The target was a bile acid 7-alpha dehydratase from Pseudomonadota. Its site combined a partly hydrophobic helix with tyrosine-rich strands and nearby loops, dotted with charged side chains.

Here is the target's sequence: MDDTTRTLHEYEQIRQLKYRYFRAVDTHDWALLADCLTEDCDARLYGGRYAYDGRDAFVSSLRALIGKPTFLTMHHGHHPELTLVSSDHACGVWFLEDHAINLEDNYLLHGTAFYDDQYVKRDGVWRIHATRHERLFETVTSPIPPSFTLTANRFAPGAHHAAGSPETAS

And here is the starting design, a helical minibinder of 75 residues: MSTEKEVAEKFEKLLEELFQKKIDELKENLTPQMKEYFEELKEKARKTYEEKSKKEGILTDEELLNIVRVALHIS

Co-folded model of the target and the binder:
């Protein structure tokens, strides 16, 4: 396999990693999220307003912030610009478009940001070693309009799904 | 009636109560950076309240709550 083909294979593995990261967040699959990150992962969201040193602190905080069954998200990562720095280190810039529905606090959010990520490959597996994002813009609608009807919600009481299923509603 | 002063006091109480609820839910996950950010968000809400009050006069309870809800967003 030539160097160009090997580089493209590494980029595909990194893209699949980030897709799993987004799916983990949107399905509230905290074990999958943790598996996307190195133990010493550095996270800086909203320009560092949410700042974490280490995977466990980051995952615990995201679960506390957005892990309620009344908090729904959709994260779209787009057109990444990836660079393979070495055989075991890469970086990437991602556009993010995201939506949130917060039923408890009664708002809708739509926004865009850039992710600036660092990836490391250890034992043949790429993981996120550092992730930072900064908003380009966002909008909030409050209250949720009376005409807005949520017709499907995997986190509703009694709903059951293979990944990210809430096991207990509080 | 001193409705302007009463509404301003109601806004401030609502703002602090709803942010304190969010802080309590975070427990050990609350970081110094979050505390600073939450103060920034509260100040932005106060500026919004002042601007809307100047433009529209006495705000309703629903208008006060909407200002605070916008400030409470997390994504």
């Amino acid at each position: 396999m030539d160097d160009t083909t090997r580089t493209l294979h590494e980029y595909e593995q990194i893209r699949q990693l980030k897709y799993r990261y987004f799916r983990a967040v949107d399905t509230h699959d905290w074990a999958l999220l943790a598996d996307c990150l190195t133990e010493d992962c550095d996270a800086r969201l909203y320009g560092g307003r949410y700042a974490y040193d280490g995977r466990d602190a980051f995952v615990s905080s995201l679960r506390a912030l957005i892990g309620k069954p009344t908090f729904l998200t959709m994260h779209h990562g787009h057109h990444p610009e990836l660079t393979l720095v070495s055989s075991d280190h890469a970086c990437g810039v991602w556009f993010l478009e995201d939506h949130a529905i917060n039923l408890e606090d009664n708002y809708l959010l739509h926004g865009t940001a850039f992710y600036d990520d660092q990836y490391v490959k250890r034992d043949g597996v790429w993981r996120i070693h550092a992730t930072r994002h900064e908003r380009l813009f966002e909008t909030v609608t409050s209250p949720i309009p009376p005409s807005f009807t949520l017709t499907a919600n995997r986190f509703a009481p009694g709903a059951h799904h293979a990944a990210g299923s809430p096991e207990t509603a509080s | 009636m001193s409705t302007e002063k009463e509404v301003a006091e109601k806004f401030e109480k609502l703002l602090e109560e709803l942010f304190q609820k969010k802080i309590d839910e975070l427990k050990e996950n609350l970081t110094p950076q979050m505390k600073e950010y939450f103060e920034e968000l509260k100040e932005k809400a106060r500026k919004t309240y002042e601007e809307k009050s100047k433009k529209e006069g006495i705000l309703t309870d629903e208008e006060l709550l909407n200002i605070v809800r916008v400030a409470l967003h997390i994504s």

Every complex was modelled, so both structures and binding outcomes are predictions rather than measurements. Each trial made mutations in the binder and was compared with the best design so far.

The first trial put glutamine in place of Glu25 and phenylalanine in place of Met34, and came out far behind in the prediction. Glu25, on the first helix, had formed a salt bridge with the target's Lys68, while Met34, on the second, had nestled against target Tyr50 and Tyr52. The variant had no reliable placement, leaving its contacts unknown.

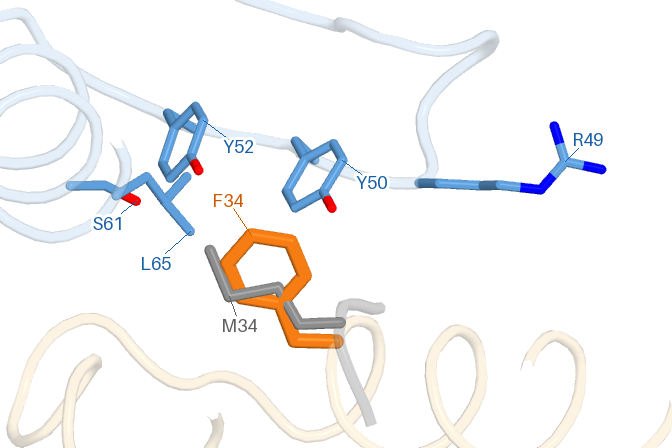
Phenylalanine in place of Met34, overlaid on the earlier pose near target Tyr50 and Tyr52, with the old side chain gray, the new one orange and target residues blue. Each close-up shows one of several predicted models, with close polar atoms joined by dashes; the text counts only contacts that most of the models share.

Threonine in place of Glu40, with glutamine in place of Glu62, was predicted to weaken binding sharply. Glu40, on the second helix, had paired with target Arg49, whereas Glu62, on the third, only grazed target Pro143. Losing the charge pair may have mattered, but no dependable complex emerged to show it.

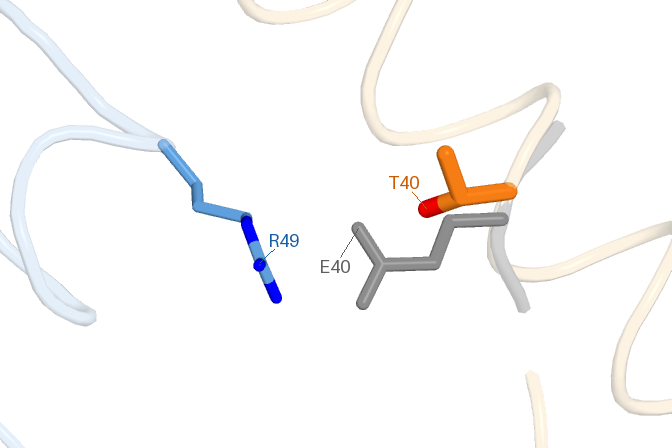
Threonine in place of Glu40, with target Arg49.

Next came tyrosine in place of Leu26 and isoleucine in place of Glu62, predicted to be very damaging. Leu26, on the first helix, had leaned on target Leu65. A larger, more polar side chain may have fitted poorly there, though the variant's position was uncertain and neither mutation was tested alone.

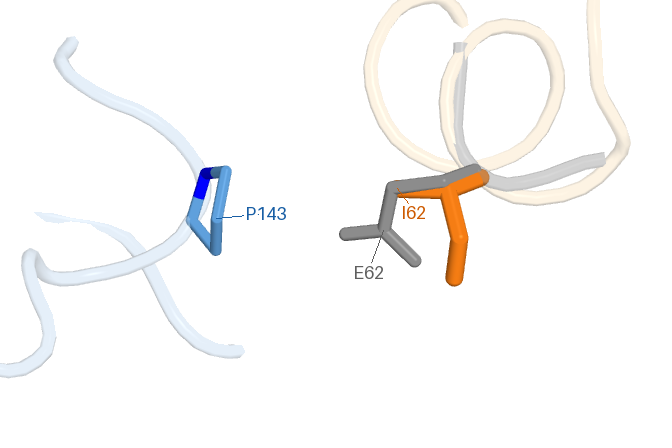
Isoleucine in place of Glu62, overlaid on the earlier pose beside target Pro143.

The fourth trial combined alanine in place of Glu25, methionine in place of Asn29 and leucine in place of Ile74. Predicted binding diminished greatly. Asn29, in a loop, had hydrogen-bonded to target Ser60 and Ser61, and Ile74, in the tail, had touched target Leu65. Alanine and methionine lacked the old polar groups, a possible reason why no convincing complex formed.

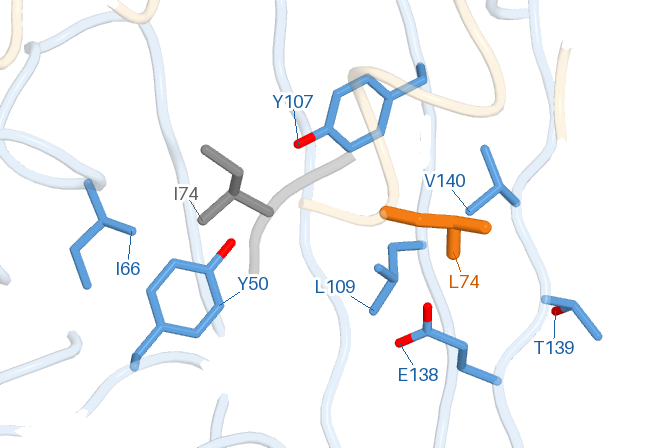
Leucine in place of Ile74, overlaid on the earlier pose near target Tyr107 and Leu109.

With tyrosine in place of Asn66 and tryptophan in place of Ile74, the design fell far behind in the prediction. Asn66, on the third helix, had only brushed target Ser142 and Pro143. The bulky rings may have crowded this helix and the tail, but the model offered no trustworthy arrangement to check.

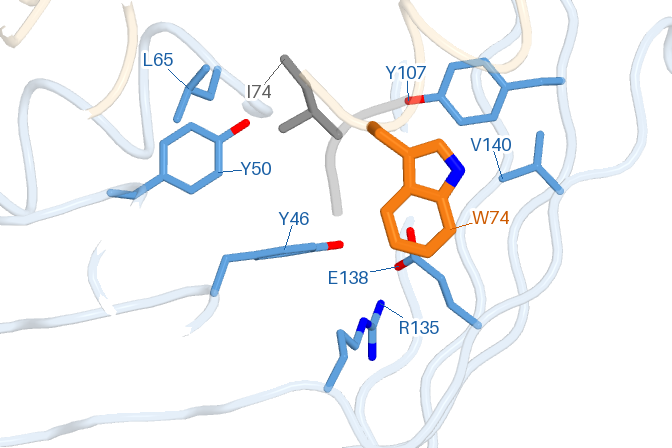
Tryptophan in place of Ile74, overlaid on the earlier pose near target Leu65 and Tyr107.

Lysine in place of Arg69 and threonine in place of Val70 were predicted to diminish binding severely. These third-helix residues had rested on target Asn106 and Val140, respectively. Threonine resembles valine in shape, but its hydroxyl may have suited that hydrophobic neighbour poorly. The new contacts were unresolved.

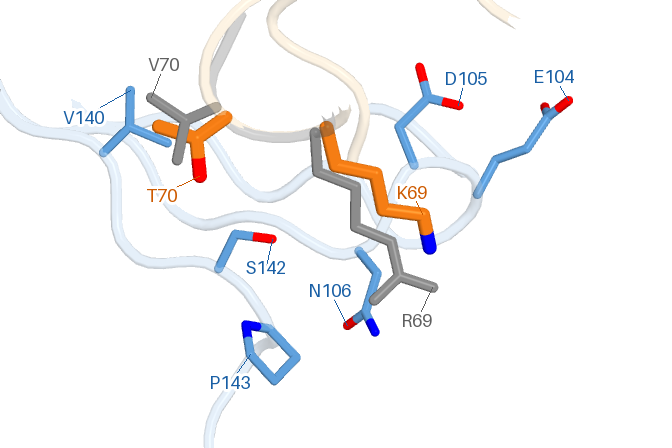
Lysine in place of Arg69 and threonine in place of Val70, overlaid on the earlier pose near target Asn106 and Val140.

The seventh trial, glutamine in place of Glu40 and valine in place of Leu72, was predicted to be highly damaging. Leu72, on the third helix, had scarcely reached target Tyr107. Again Glu40 lost its charge and the binder found no clear seat, hinting that the salt bridge steadied the starting design.

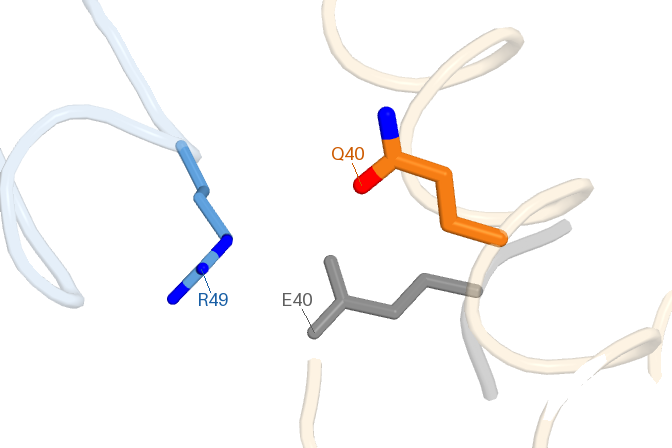
Glutamine in place of Glu40, with target Arg49.

Then came lysine in place of Tyr37, aspartate in place of Glu62 and isoleucine in place of Ser75, with much weaker predicted binding. Tyr37, on the second helix, had lain against target Arg49 and Tyr50, and terminal Ser75 had hydrogen-bonded to target Tyr46 and Arg135. Repulsion between lysine and arginine was plausible, but the geometry was too uncertain to say.

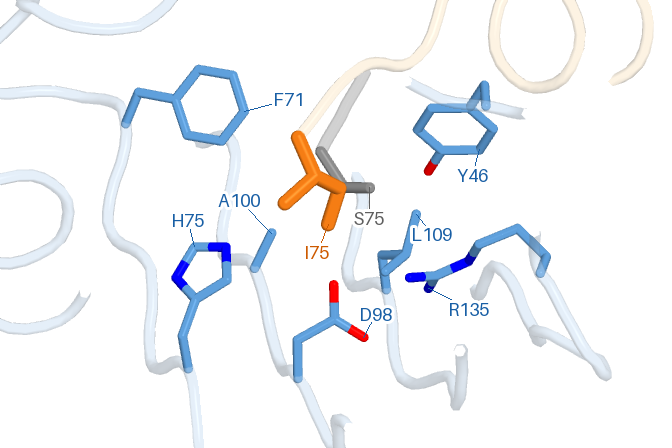
Isoleucine in place of Ser75, with target Tyr46, Leu109 and Arg135.

Histidine in place of Met34, together with alanine in place of Asn66, came out far behind in the prediction. No credible binding arrangement appeared. Like phenylalanine earlier, a rigid ring may have fitted the target's tyrosines less well than flexible methionine, although both came with another mutation.

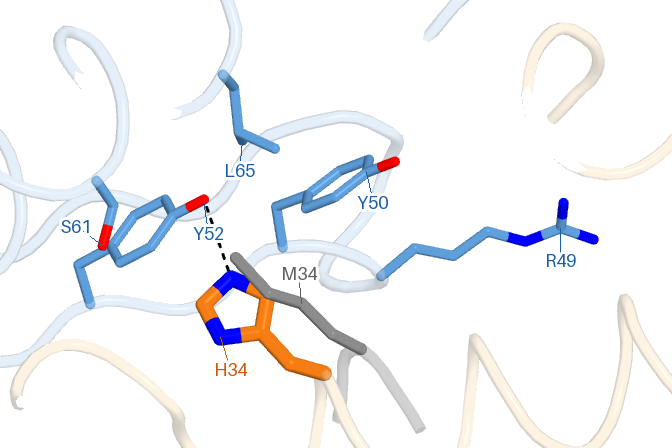
Histidine in place of Met34, with target Tyr50 and Tyr52.

The tenth trial put glycine in place of Asn29 and phenylalanine in place of Tyr37, and was predicted to weaken binding greatly. It removed the amide that had engaged the target's serines, along with the tyrosine's hydroxyl. Either loss could have contributed, and the variant's placement was unclear. The starting design remained the best design so far.

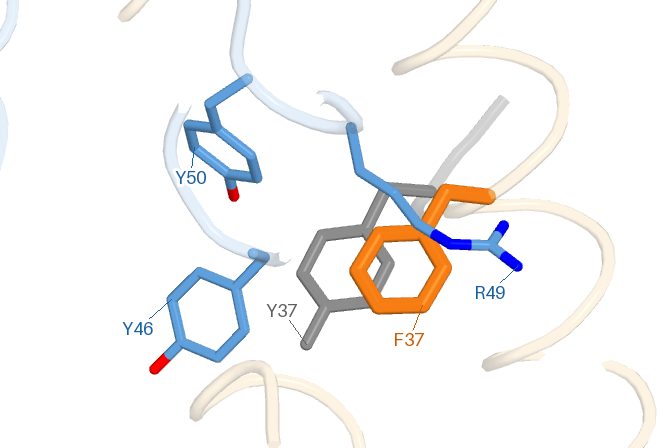
Phenylalanine in place of Tyr37, with target Tyr46, Arg49 and Tyr50.

Lysine in place of Leu18 and proline in place of Ser75 came out ahead in the prediction. Position 18, on the first helix, made no lasting target contact before or after. Proline gave up serine's hydrogen bonds and settled against target Tyr50, while the binder's Ile74 left target Leu65. A rigid, nonpolar tip may have suited this aromatic surface. Both mutations were carried forward.

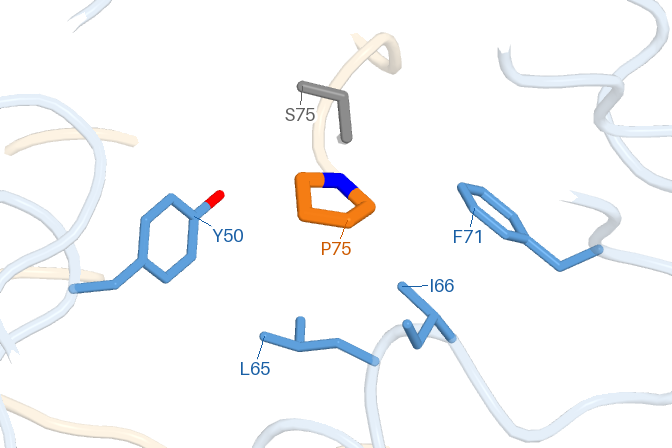
Proline in place of Ser75 near target Tyr50 and Leu65, with the old binder overlaid on the new pose.

The twelfth trial introduced leucine in place of Glu25, asparagine in place of Arg69 and proline in place of Ile74, and was predicted to boost binding greatly. Leu25 traded the salt bridge for hydrophobic contact with target Leu65, also removing a negative charge near target Glu104. Asn69 hydrogen-bonded to the target's Ser142 and Asp105 backbone. Pro74 lay against target Tyr107 and Leu109, its backbone hydrogen-bonding to target Tyr46.

Elsewhere, the binder's Lys18 now formed a salt bridge with target Asp105, and its Lys22 hydrogen-bonded to target Tyr50. No single mutation could claim the gain, and all three were kept.

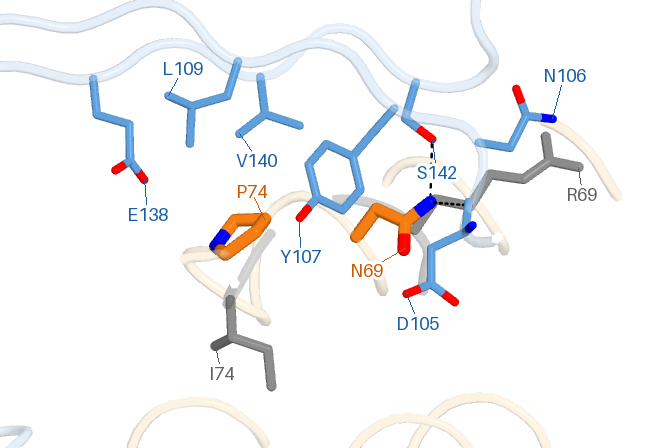
Asparagine in place of Arg69 and proline in place of Ile74, with target Asp105, Tyr107, Leu109 and Ser142.

Tryptophan in place of Leu25, with lysine in place of Met34, was predicted to be severely damaging. The old side chains had covered target Leu65, Tyr50 and Tyr52. Added bulk and charge may have disrupted that patch, though the variant could not be positioned reliably.

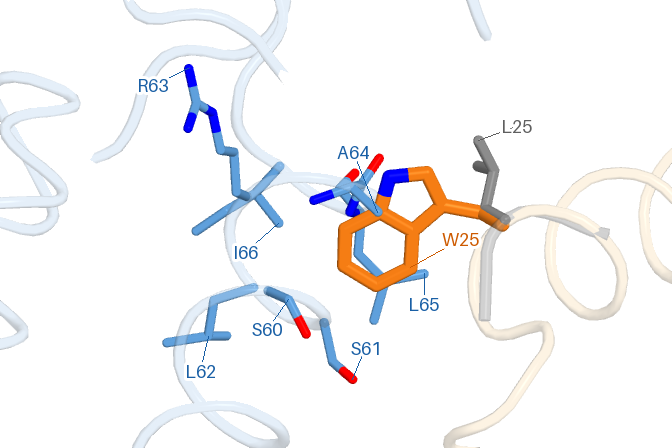
Tryptophan in place of Leu25, overlaid on the earlier pose near target Ala64 and Leu65.

Valine in place of Pro74 and glutamine in place of Pro75 came out behind in the prediction. Val74 only skimmed target Tyr46 and Tyr50, Gln75 lost proline's contact with target Leu65, and the binder's His73 lost its hydrogen bond to target Glu138. The prolines had probably held the tail in shape, and they stayed.

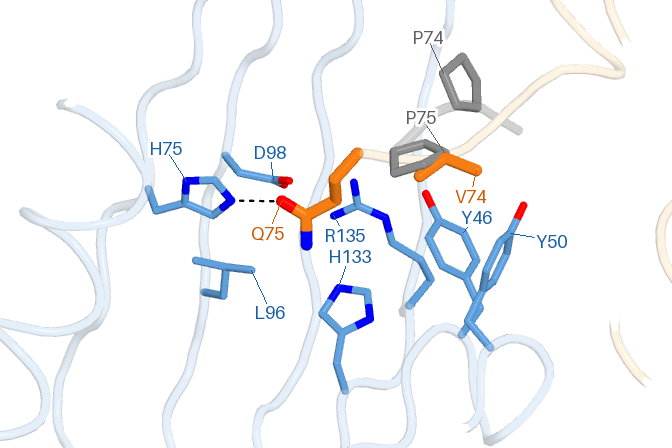
Valine in place of Pro74 and glutamine in place of Pro75, with target Tyr46 and Tyr50.

Alanine in place of Leu72 and arginine in place of His73 were predicted to be advantageous. Position 72 had no persistent contact either way. In the tail, Arg73 replaced the hydrogen bond to target Glu138 with a salt bridge and lay along target Tyr107 and Val140. Its length and charge plausibly helped, though it was not tested alone. Both mutations were retained.

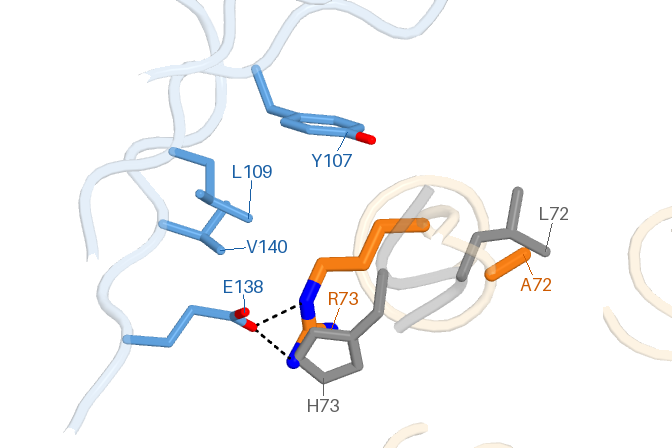
Arginine in place of His73 and alanine in place of Leu72 near target Tyr107, Glu138 and Val140, with the old binder overlaid on the new pose.

With tryptophan in place of Leu25 and glutamate in place of Asn66, predicted binding weakened sharply. Trp25 left target Leu65 for target Ala64 and Lys68, and Glu66 touched target Ser142. Meanwhile, the binder's Lys22 lost its hold on target Tyr50 and Leu65. Tryptophan may have displaced the first helix, consistent with its earlier showing, and neither mutation was kept.

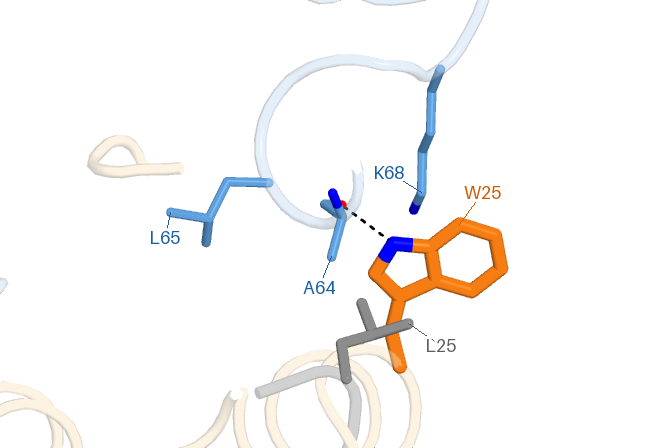
Tryptophan in place of Leu25, with target Ala64, Leu65 and Lys68.

The best design overall came from the fifteenth trial and stood far ahead of the start in the prediction, with a confidently modelled interface. It carried Lys18, Leu25, Asn69, Ala72, Arg73, Pro74 and Pro75.

Here is its sequence: MSTEKEVAEKFEKLLEEKFQKKIDLLKENLTPQMKEYFEELKEKARKTYEEKSKKEGILTDEELLNIVNVAARPP

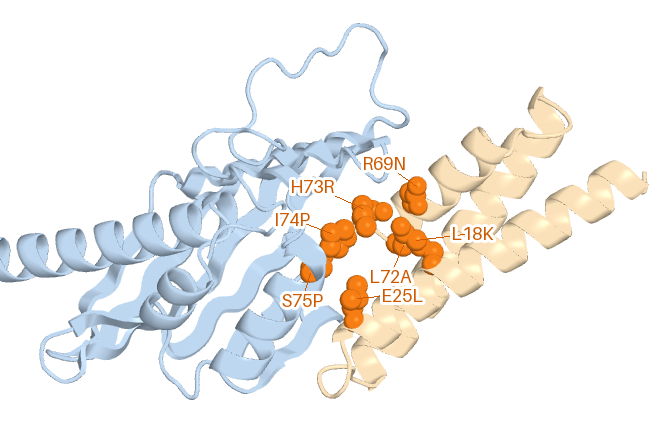
The whole final complex, with the target pale blue, the binder pale orange and side chains that differ from the start as orange spheres.

So what did this target want? The predictions favored moderately sized hydrophobic residues at binder positions 25 and 26 against target Leu65, with the binder's Lys22, Met34, Tyr37 and Phe38 gathered around target Tyr50. They also favored prolines at 74 and 75, which ended up against the target's hydrophobic surface, including Tyr50, Leu65, Ile66 and Phe71. Around that core, the preferred binder had positive charges at 18 and 73, facing target Asp105 and Glu138, asparagines at 29 and 69, and nonpolar valine at 70.

Because mutations always came in groups, the cautions are inferences. The predictions argued against bulky rings at 25 and 26, a ring or a charge at 34, removing the amide at 29, and loosening the proline tail.